The most distinctive residue of this site is a serine at the start of a helix, set between an aspartate and a leucine. The target is an acyl carrier protein from Oscillospiraceae, and in this family that serine normally bears the phosphopantetheine arm that holds acyl chains.

The target sequence is: MECGVISMALETIKKLLANYKHIDESLITRETTFESIGIDSLDTVDLVIDLEEAFHIIIERDETIETVGELVDIIDELSCQEG

The binder is a nanobody that starts as: QVQLVESGGGLVQAGGSLRLSCAASGFTSGINEMGWYRQAPGKEREFVAAILVLFGITYYADSVKGRFTISRDNAKNTVYLQMNSLKPEDTAVYYCAVREADRESRGEYYIYWGQGTQVTVSS

All structures and binding effects described here are computed, and none is measured. Residues are numbered sequentially along each chain, without an antibody scheme.

The serine is target Ser41, which accepts or donates a hydrogen bond with binder Glu33 in CDR1. CDR2 covers a largely hydrophobic patch formed by target Phe34, Ile39, Thr44 and Ile65. CDR3 follows the serine's helix from Leu42 and Val45 to the acidic Asp50, Glu52 and Glu53. Each step makes substitutions in the parent, the best binder so far, and is judged against it.

The first step changes Tyr59 to Leu in CDR2 and Gly107 to Phe in CDR3, and comes out behind in the prediction. Tyr59 hydrogen-bonds to the backbone of target Ile39, whereas leucine, with no hydroxyl, can only rest against that residue. Phe107 finds no lasting contact, and binder Phe55 loses target Phe34. The missing hydrogen bond is a plausible cost, though the substitutions are not tested separately.

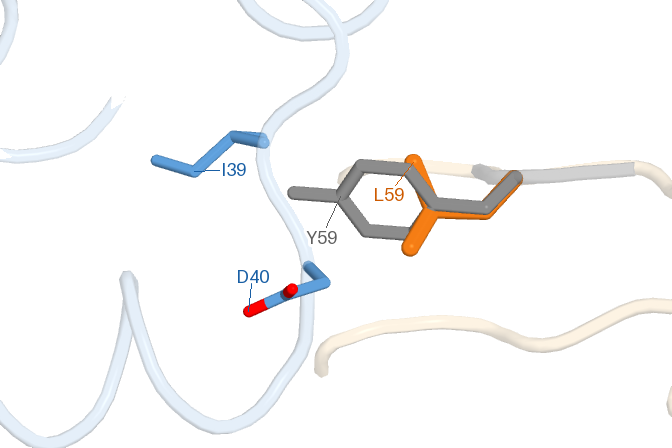
Tyr59 to Leu beside target Ile39 and Asp40, with the old side chain overlaid in gray, the new one in orange and target residues in blue. In every panel, a dashed line is a polar contact in that particular model; the text goes by what most predictions agree on, which may be fewer bonds.

Phe55 to Glu with Ile57 to Thr, both in CDR2, is predicted to bind far worse. In the parent, Phe55 lies against target Phe34, Ile39, Thr44 and Ile65, and Ile57 against Phe34 and Glu35. The variant cannot be placed with confidence. A carboxylate is probably a poor match for a greasy patch on an already acidic protein.

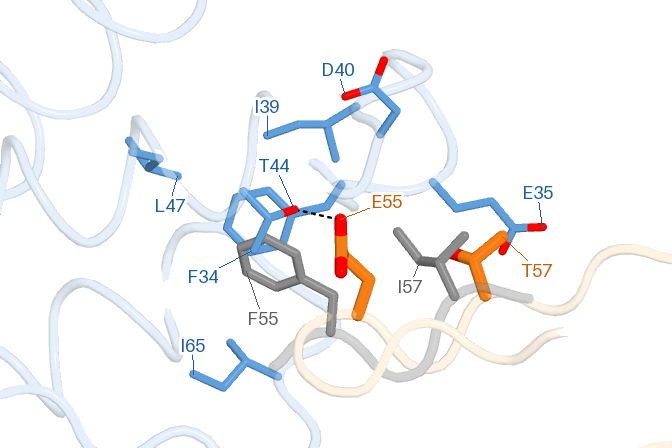
Phe55 to Glu and Ile57 to Thr near target Phe34, Glu35, Ile39 and Ile65.

The next step combines Leu54 to Ile, Phe55 to His and Ile57 to Trp, and is expected to give a much weaker binder. Parent Leu54 meets target Ile65 through both packing and a backbone hydrogen bond. No reliable binding geometry emerges for the variant, so any explanation is tentative: histidine is more polar than phenylalanine, and tryptophan may crowd the loop.

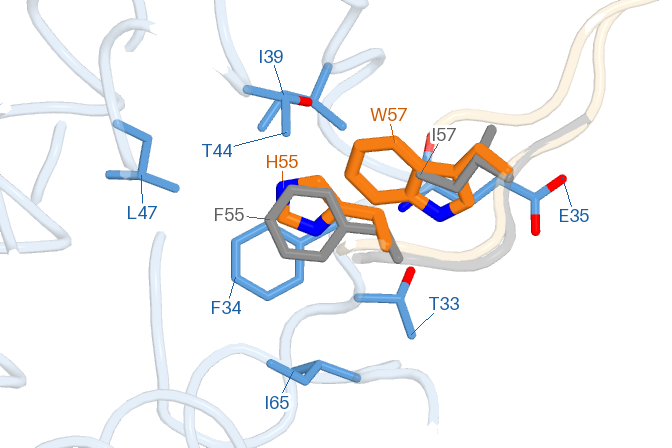
Phe55 to His and Ile57 to Trp, overlaid on the parent's pose near target Phe34, Glu35 and Ile39.

Leu52 to Phe and Phe55 to Trp in CDR2, with Arg106 to Pro in CDR3, are predicted to impair binding. The nanobody shifts. Position 52 leaves target Asp40 and Ser41 for Thr44, Val45 and Val48, while Trp55 gives up Phe34 and Ile39, reaches Val48, Ile59 and Leu71, and takes over the backbone bond to Ile65. Pro106 touches target Ile49 but cannot keep the salt bridges to Asp50 and Glu53. The larger rings seem to find new surface at the expense of the original fit.

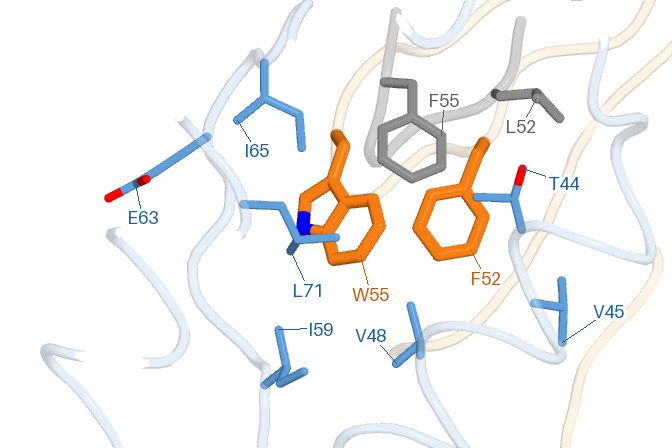
Phe55 to Trp and Leu52 to Phe among target Thr44, Val45, Val48, Ile59 and Ile65.

With Ile57 to Trp, Arg99 to His and Tyr109 to Phe, the design falls far behind in the prediction. In the parent, CDR3 residue Arg99 only grazes target Ser41, and Tyr109 lies on Leu42. The variant's position on the target is uncertain. Both designs containing Trp57 fare badly, which suggests limited room beside target Phe34 and Glu35 without proving it.

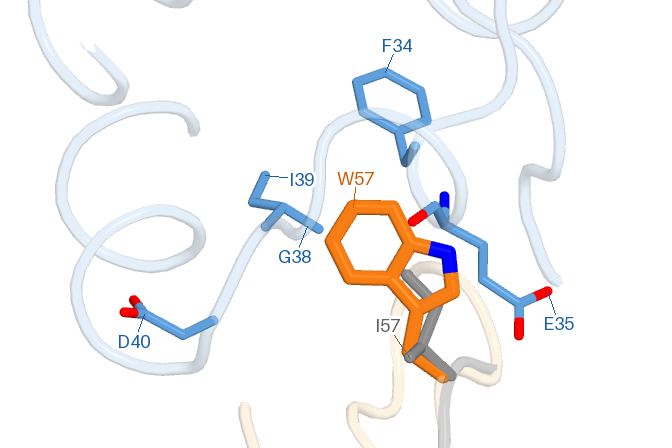
Ile57 to Trp, overlaid on the parent's pose near target Phe34, Glu35 and Ile39.

Leu54 to Arg together with Phe55 to Leu is predicted to impair binding severely. These are the binder residues that cover target Ile65, and without them no dependable pose is found. Arginine may suit the target's overall charge, but here it replaces a hydrophobic contact, and leucine offers less surface than the phenyl ring.

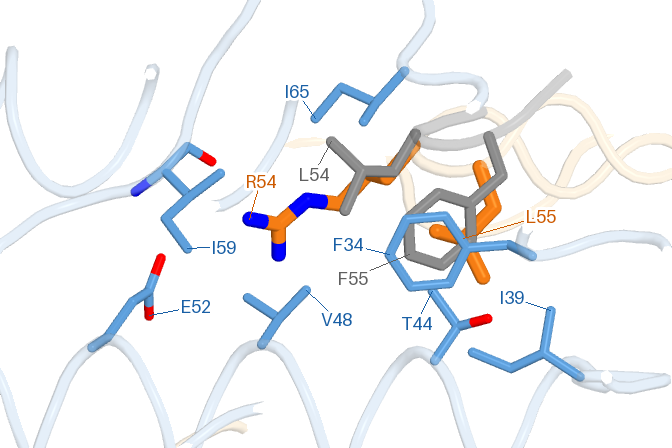
Phe55 to Leu and Leu54 to Arg, overlaid on the parent's pose near target Phe34, Ile39, Thr44 and Ile65.

Tyr109 to Leu, alone in CDR3, is predicted to improve binding. The tyrosine packs only against target Leu42, while leucine also reaches Ser41 and Val45. A compact, branched side chain appears to settle more closely onto the start of the helix. This variant becomes the parent.

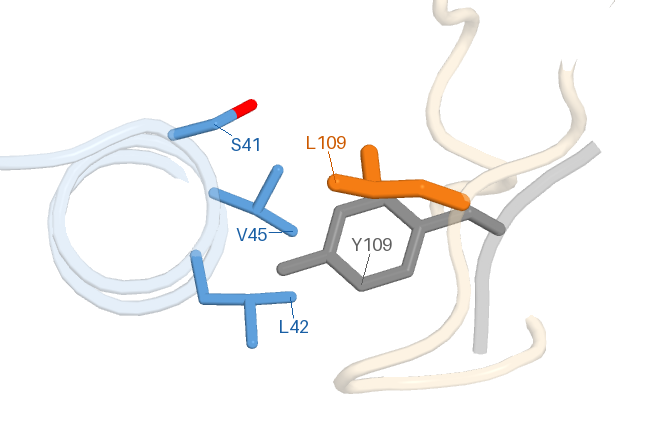
Tyr109 to Leu against target Ser41, Leu42 and Val45.

Gly56 to Phe, Tyr59 to Phe and Arg99 to Ser yield what is expected to be a weaker binder. Phe56 gains packing on target Thr64, and Ser99 loses a faint contact with Ser41. Phe59 keeps the ring but lacks the hydroxyl that bonds to the backbone of target Ile39, and now hardly reaches it. As with Leu59, the loss of that bond accompanies a setback, though other substitutions are again present.

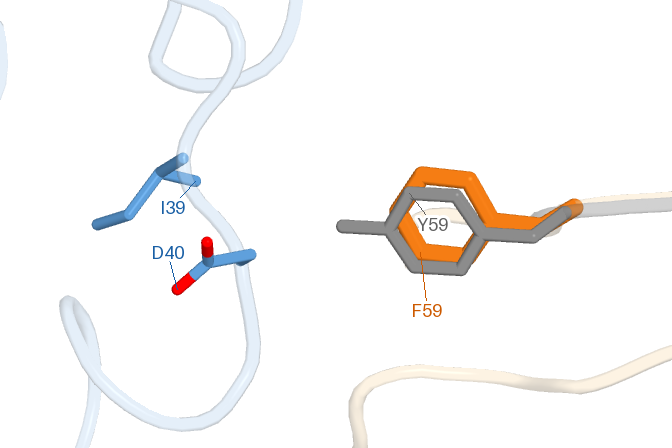
Tyr59 to Phe beside target Ile39 and Asp40.

Ile57 to Val paired with Ala101 to Tyr comes out ahead in the prediction. Valine preserves the contacts with target Phe34 and Glu35. In CDR3, Tyr101 extends alanine's contact with target Val45 to Val48 and Ile49, covering more of the helix's hydrophobic face. Binder Phe55 also gains target Leu47, and Arg103 adds packing on Ile58 and a salt bridge to Glu60. The wider coverage is a likely contributor, and both substitutions are carried forward.

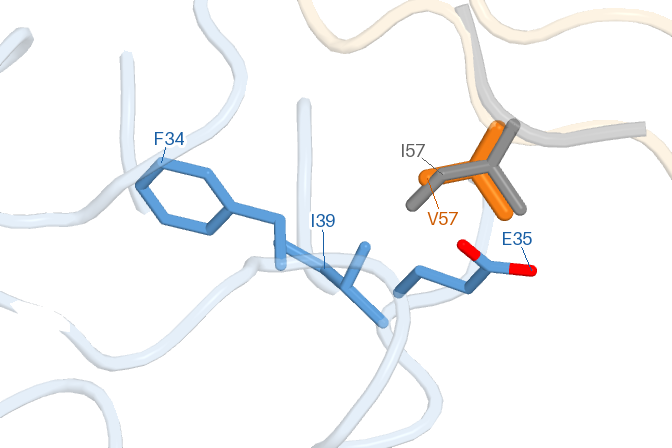
Ile57 to Val near target Phe34, Glu35 and Ile39.

Leu52 to His, on its own, is predicted to bind worse. Leucine lies across target Ile39, Asp40 and Ser41, whereas histidine hydrogen-bonds to Thr44. The pose moves, and binder Asn32 loses its hold on target Ser41 and Val45. Phe52 also accompanied a shift, so a ring here may displace the nanobody in a way that a new hydrogen bond does not repay.

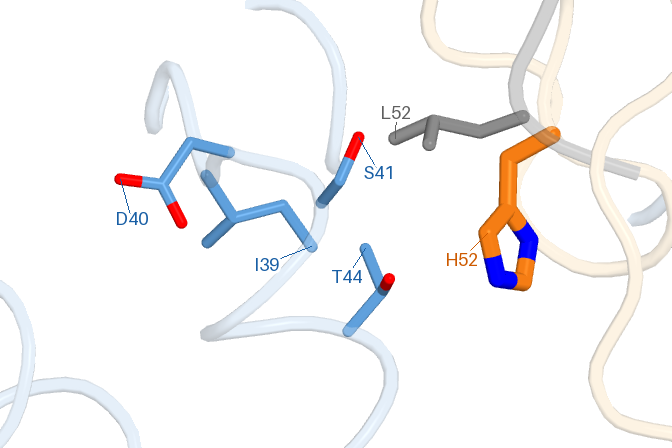
Leu52 to His near target Ile39, Asp40, Ser41 and Thr44.

Tyr101 to Ala and Leu109 to Tyr restore the starting CDR3, and the result is behind in the prediction. Position 101 gives up target Val48 and Ile49, position 109 trades Val45 for Leu42, and binder Asn32 loses its hydrogen bonds to Ser41. Val57 is still present, so it cannot sustain the earlier gains by itself.

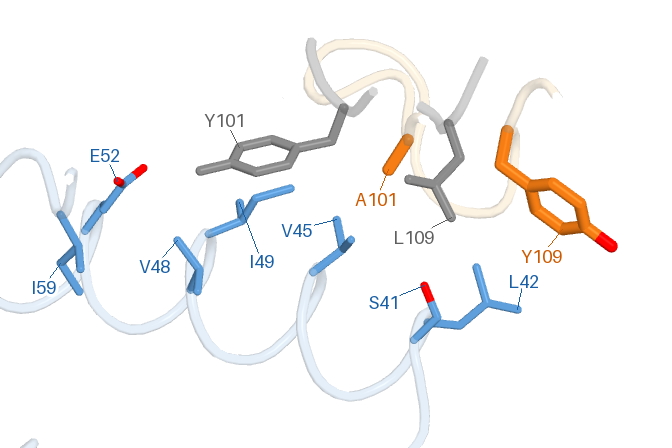
Tyr101 to Ala and Leu109 to Tyr along target Leu42, Val45, Val48 and Ile49.

Gly30 to Ser and Asn32 to Ala in CDR1, with Arg99 to Lys in CDR3, are expected to make a stronger binder. The contacts do not explain why. Ala32 forfeits asparagine's hydrogen bonds to target Ser41 and most of its packing on Val45, while Ser30 merely brushes Glu60 and Lys99 stays at the fringe of Ser41. All three pass into the new parent.

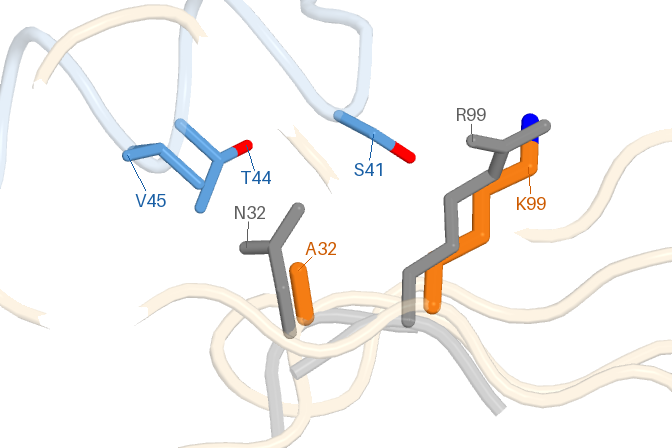
Asn32 to Ala and Arg99 to Lys near target Ser41, Thr44 and Val45.

Asp102 to Ser, Glu108 to Ser and Leu109 to Tyr leave predicted binding about the same. The serines replace acids that have no stable contact, and only skim target Ile49, Leu42 and Val45. Tyr109 covers target Ser41 and Leu42 just as leucine does in this parent, and the backbone of binder Gly107 gains a hydrogen bond to Asp46. Leucine's advantage may depend on context, or the other changes may offset its loss. The parent stays.

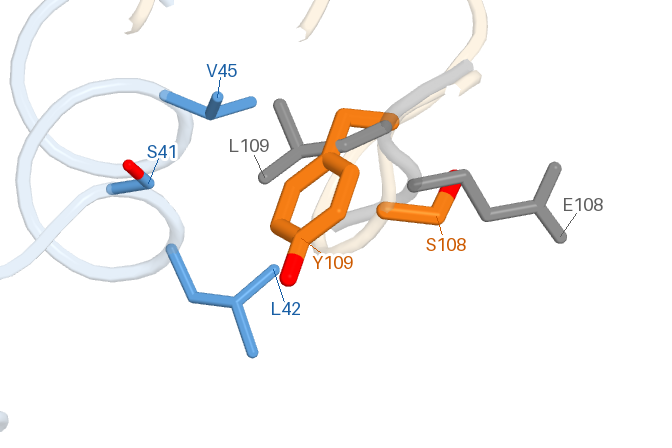
Leu109 to Tyr and Glu108 to Ser beside target Ser41, Leu42 and Val45.

The single substitution Arg103 to Tyr is predicted to impair binding. Arginine forms salt bridges with target Glu52 and Glu60 and packs against Ile58. Tyrosine turns instead to Val45, Val48, Ile49 and Arg61, and binder framework residue Asn74 loses its hydrogen bond to the backbone of target Asp62. Hydrophobic contact seems a poor exchange for a positive charge between these glutamates.

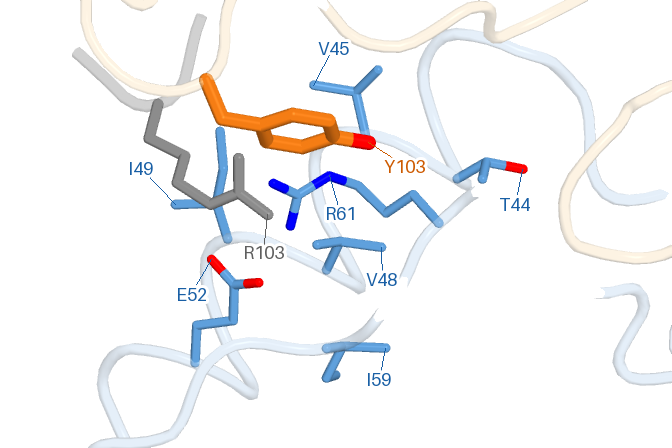
Arg103 to Tyr among target Val45, Val48, Ile49, Glu52 and Arg61.

Glu33 to Arg with Tyr101 to Arg is predicted to bind much worse. In the parent, Glu33 hydrogen-bonds to target Ser41 and Tyr101 rests on Val45, and the variant has no trustworthy pose. The target is acidic overall, but these positions face a hydroxyl and a hydrophobic side chain, where long cations probably fit poorly.

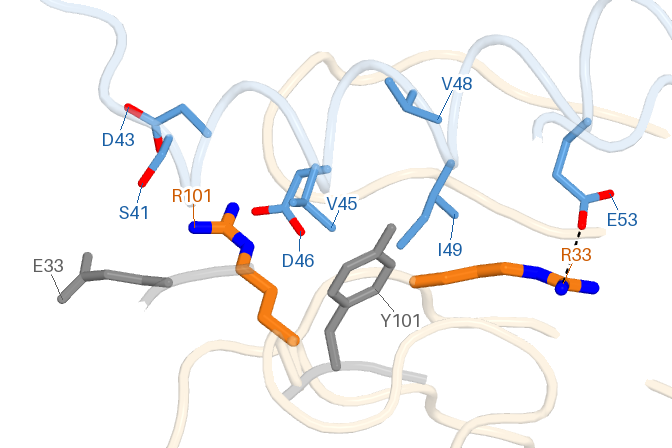
Tyr101 to Arg and Glu33 to Arg near target Ser41, Val45, Asp46 and Ile49.

Arg106 to Asn makes little difference to the prediction, and the parent is retained. The salt bridges to target Asp50 and Glu53 vanish, and packing on Ile49 fades to a light touch, while binder Leu54 gains target Ile59. Unlike those of Arg103, these bridges appear dispensable, perhaps because water competes well for them.

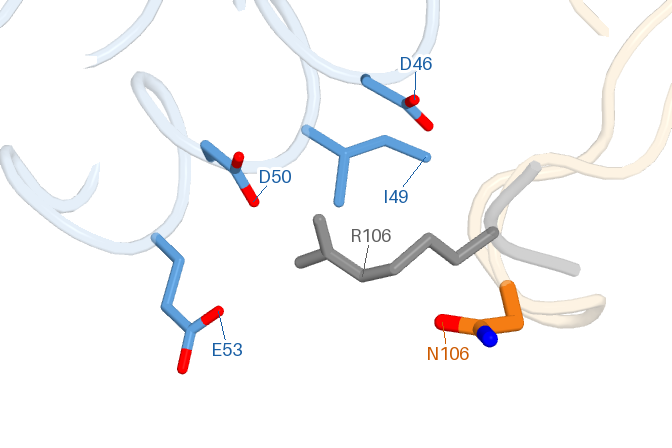
Arg106 to Asn near target Ile49, Asp50 and Glu53.

Phe55 to Ile combined with Arg103 to Val comes out far behind in the prediction. Isoleucine keeps target Phe34 and Thr44 but loses Ile39, Leu47 and Ile65, and Val103 holds no steady contact in place of the salt bridges. The nanobody shifts, and the backbone bond to target Ile65 passes from binder Leu54 to Gly56. Both main anchors appear to weaken at once.

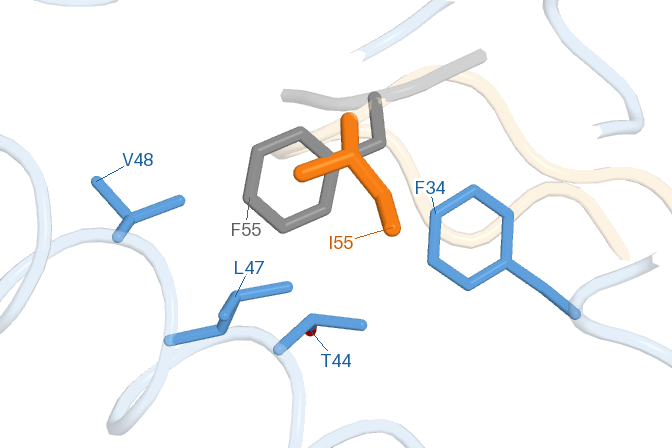
Phe55 to Ile, with the parent overlaid on the new pose, near target Phe34, Thr44, Leu47 and Val48.

The best design overall carries Gly30 to Ser, Asn32 to Ala, Ile57 to Val, Arg99 to Lys, Ala101 to Tyr and Tyr109 to Leu. It is predicted to bind far better than the starting nanobody, with a confidently modelled interface.

Its sequence is: QVQLVESGGGLVQAGGSLRLSCAASGFTSSIAEMGWYRQAPGKEREFVAAILVLFGVTYYADSVKGRFTISRDNAKNTVYLQMNSLKPEDTAVYYCAVKEYDRESRGELYIYWGQGTQVTVSS

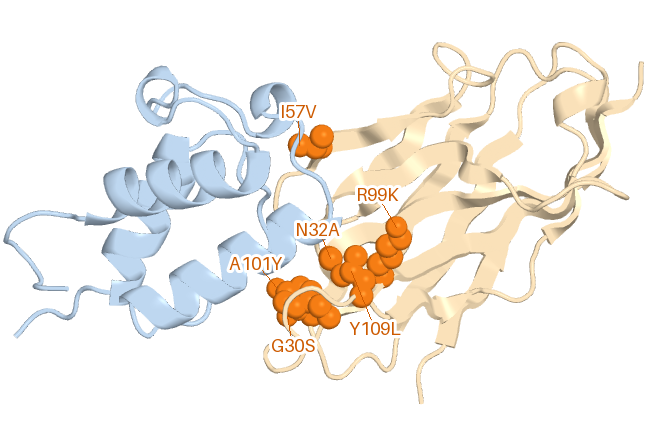
The final complex, with the target in pale blue, the binder in pale orange and side chains that differ from the start as orange spheres.

The predictions favor a hydrophobic CDR2 with phenylalanine at binder position 55, covering target Phe34, Ile39, Thr44, Leu47 and Ile65. Every variant that replaces it falls behind, though none changes it alone. Around it, they favor leucines at 52 and 54, a small branched residue at 57, and Tyr59 bonded to the target backbone. Along the target helix, the preferred binder has Glu33 at Ser41, Tyr101 on Val45, and leucine at 109 over Ser41 and Leu42, although tyrosine can serve there in some contexts. Positive charge is favored at 103, between target Glu52 and Glu60, and looks optional at 106. The modelled results argue against rings at 52, tryptophan at 57, polar or smaller residues at 55, and arginines added simply because the target is acidic.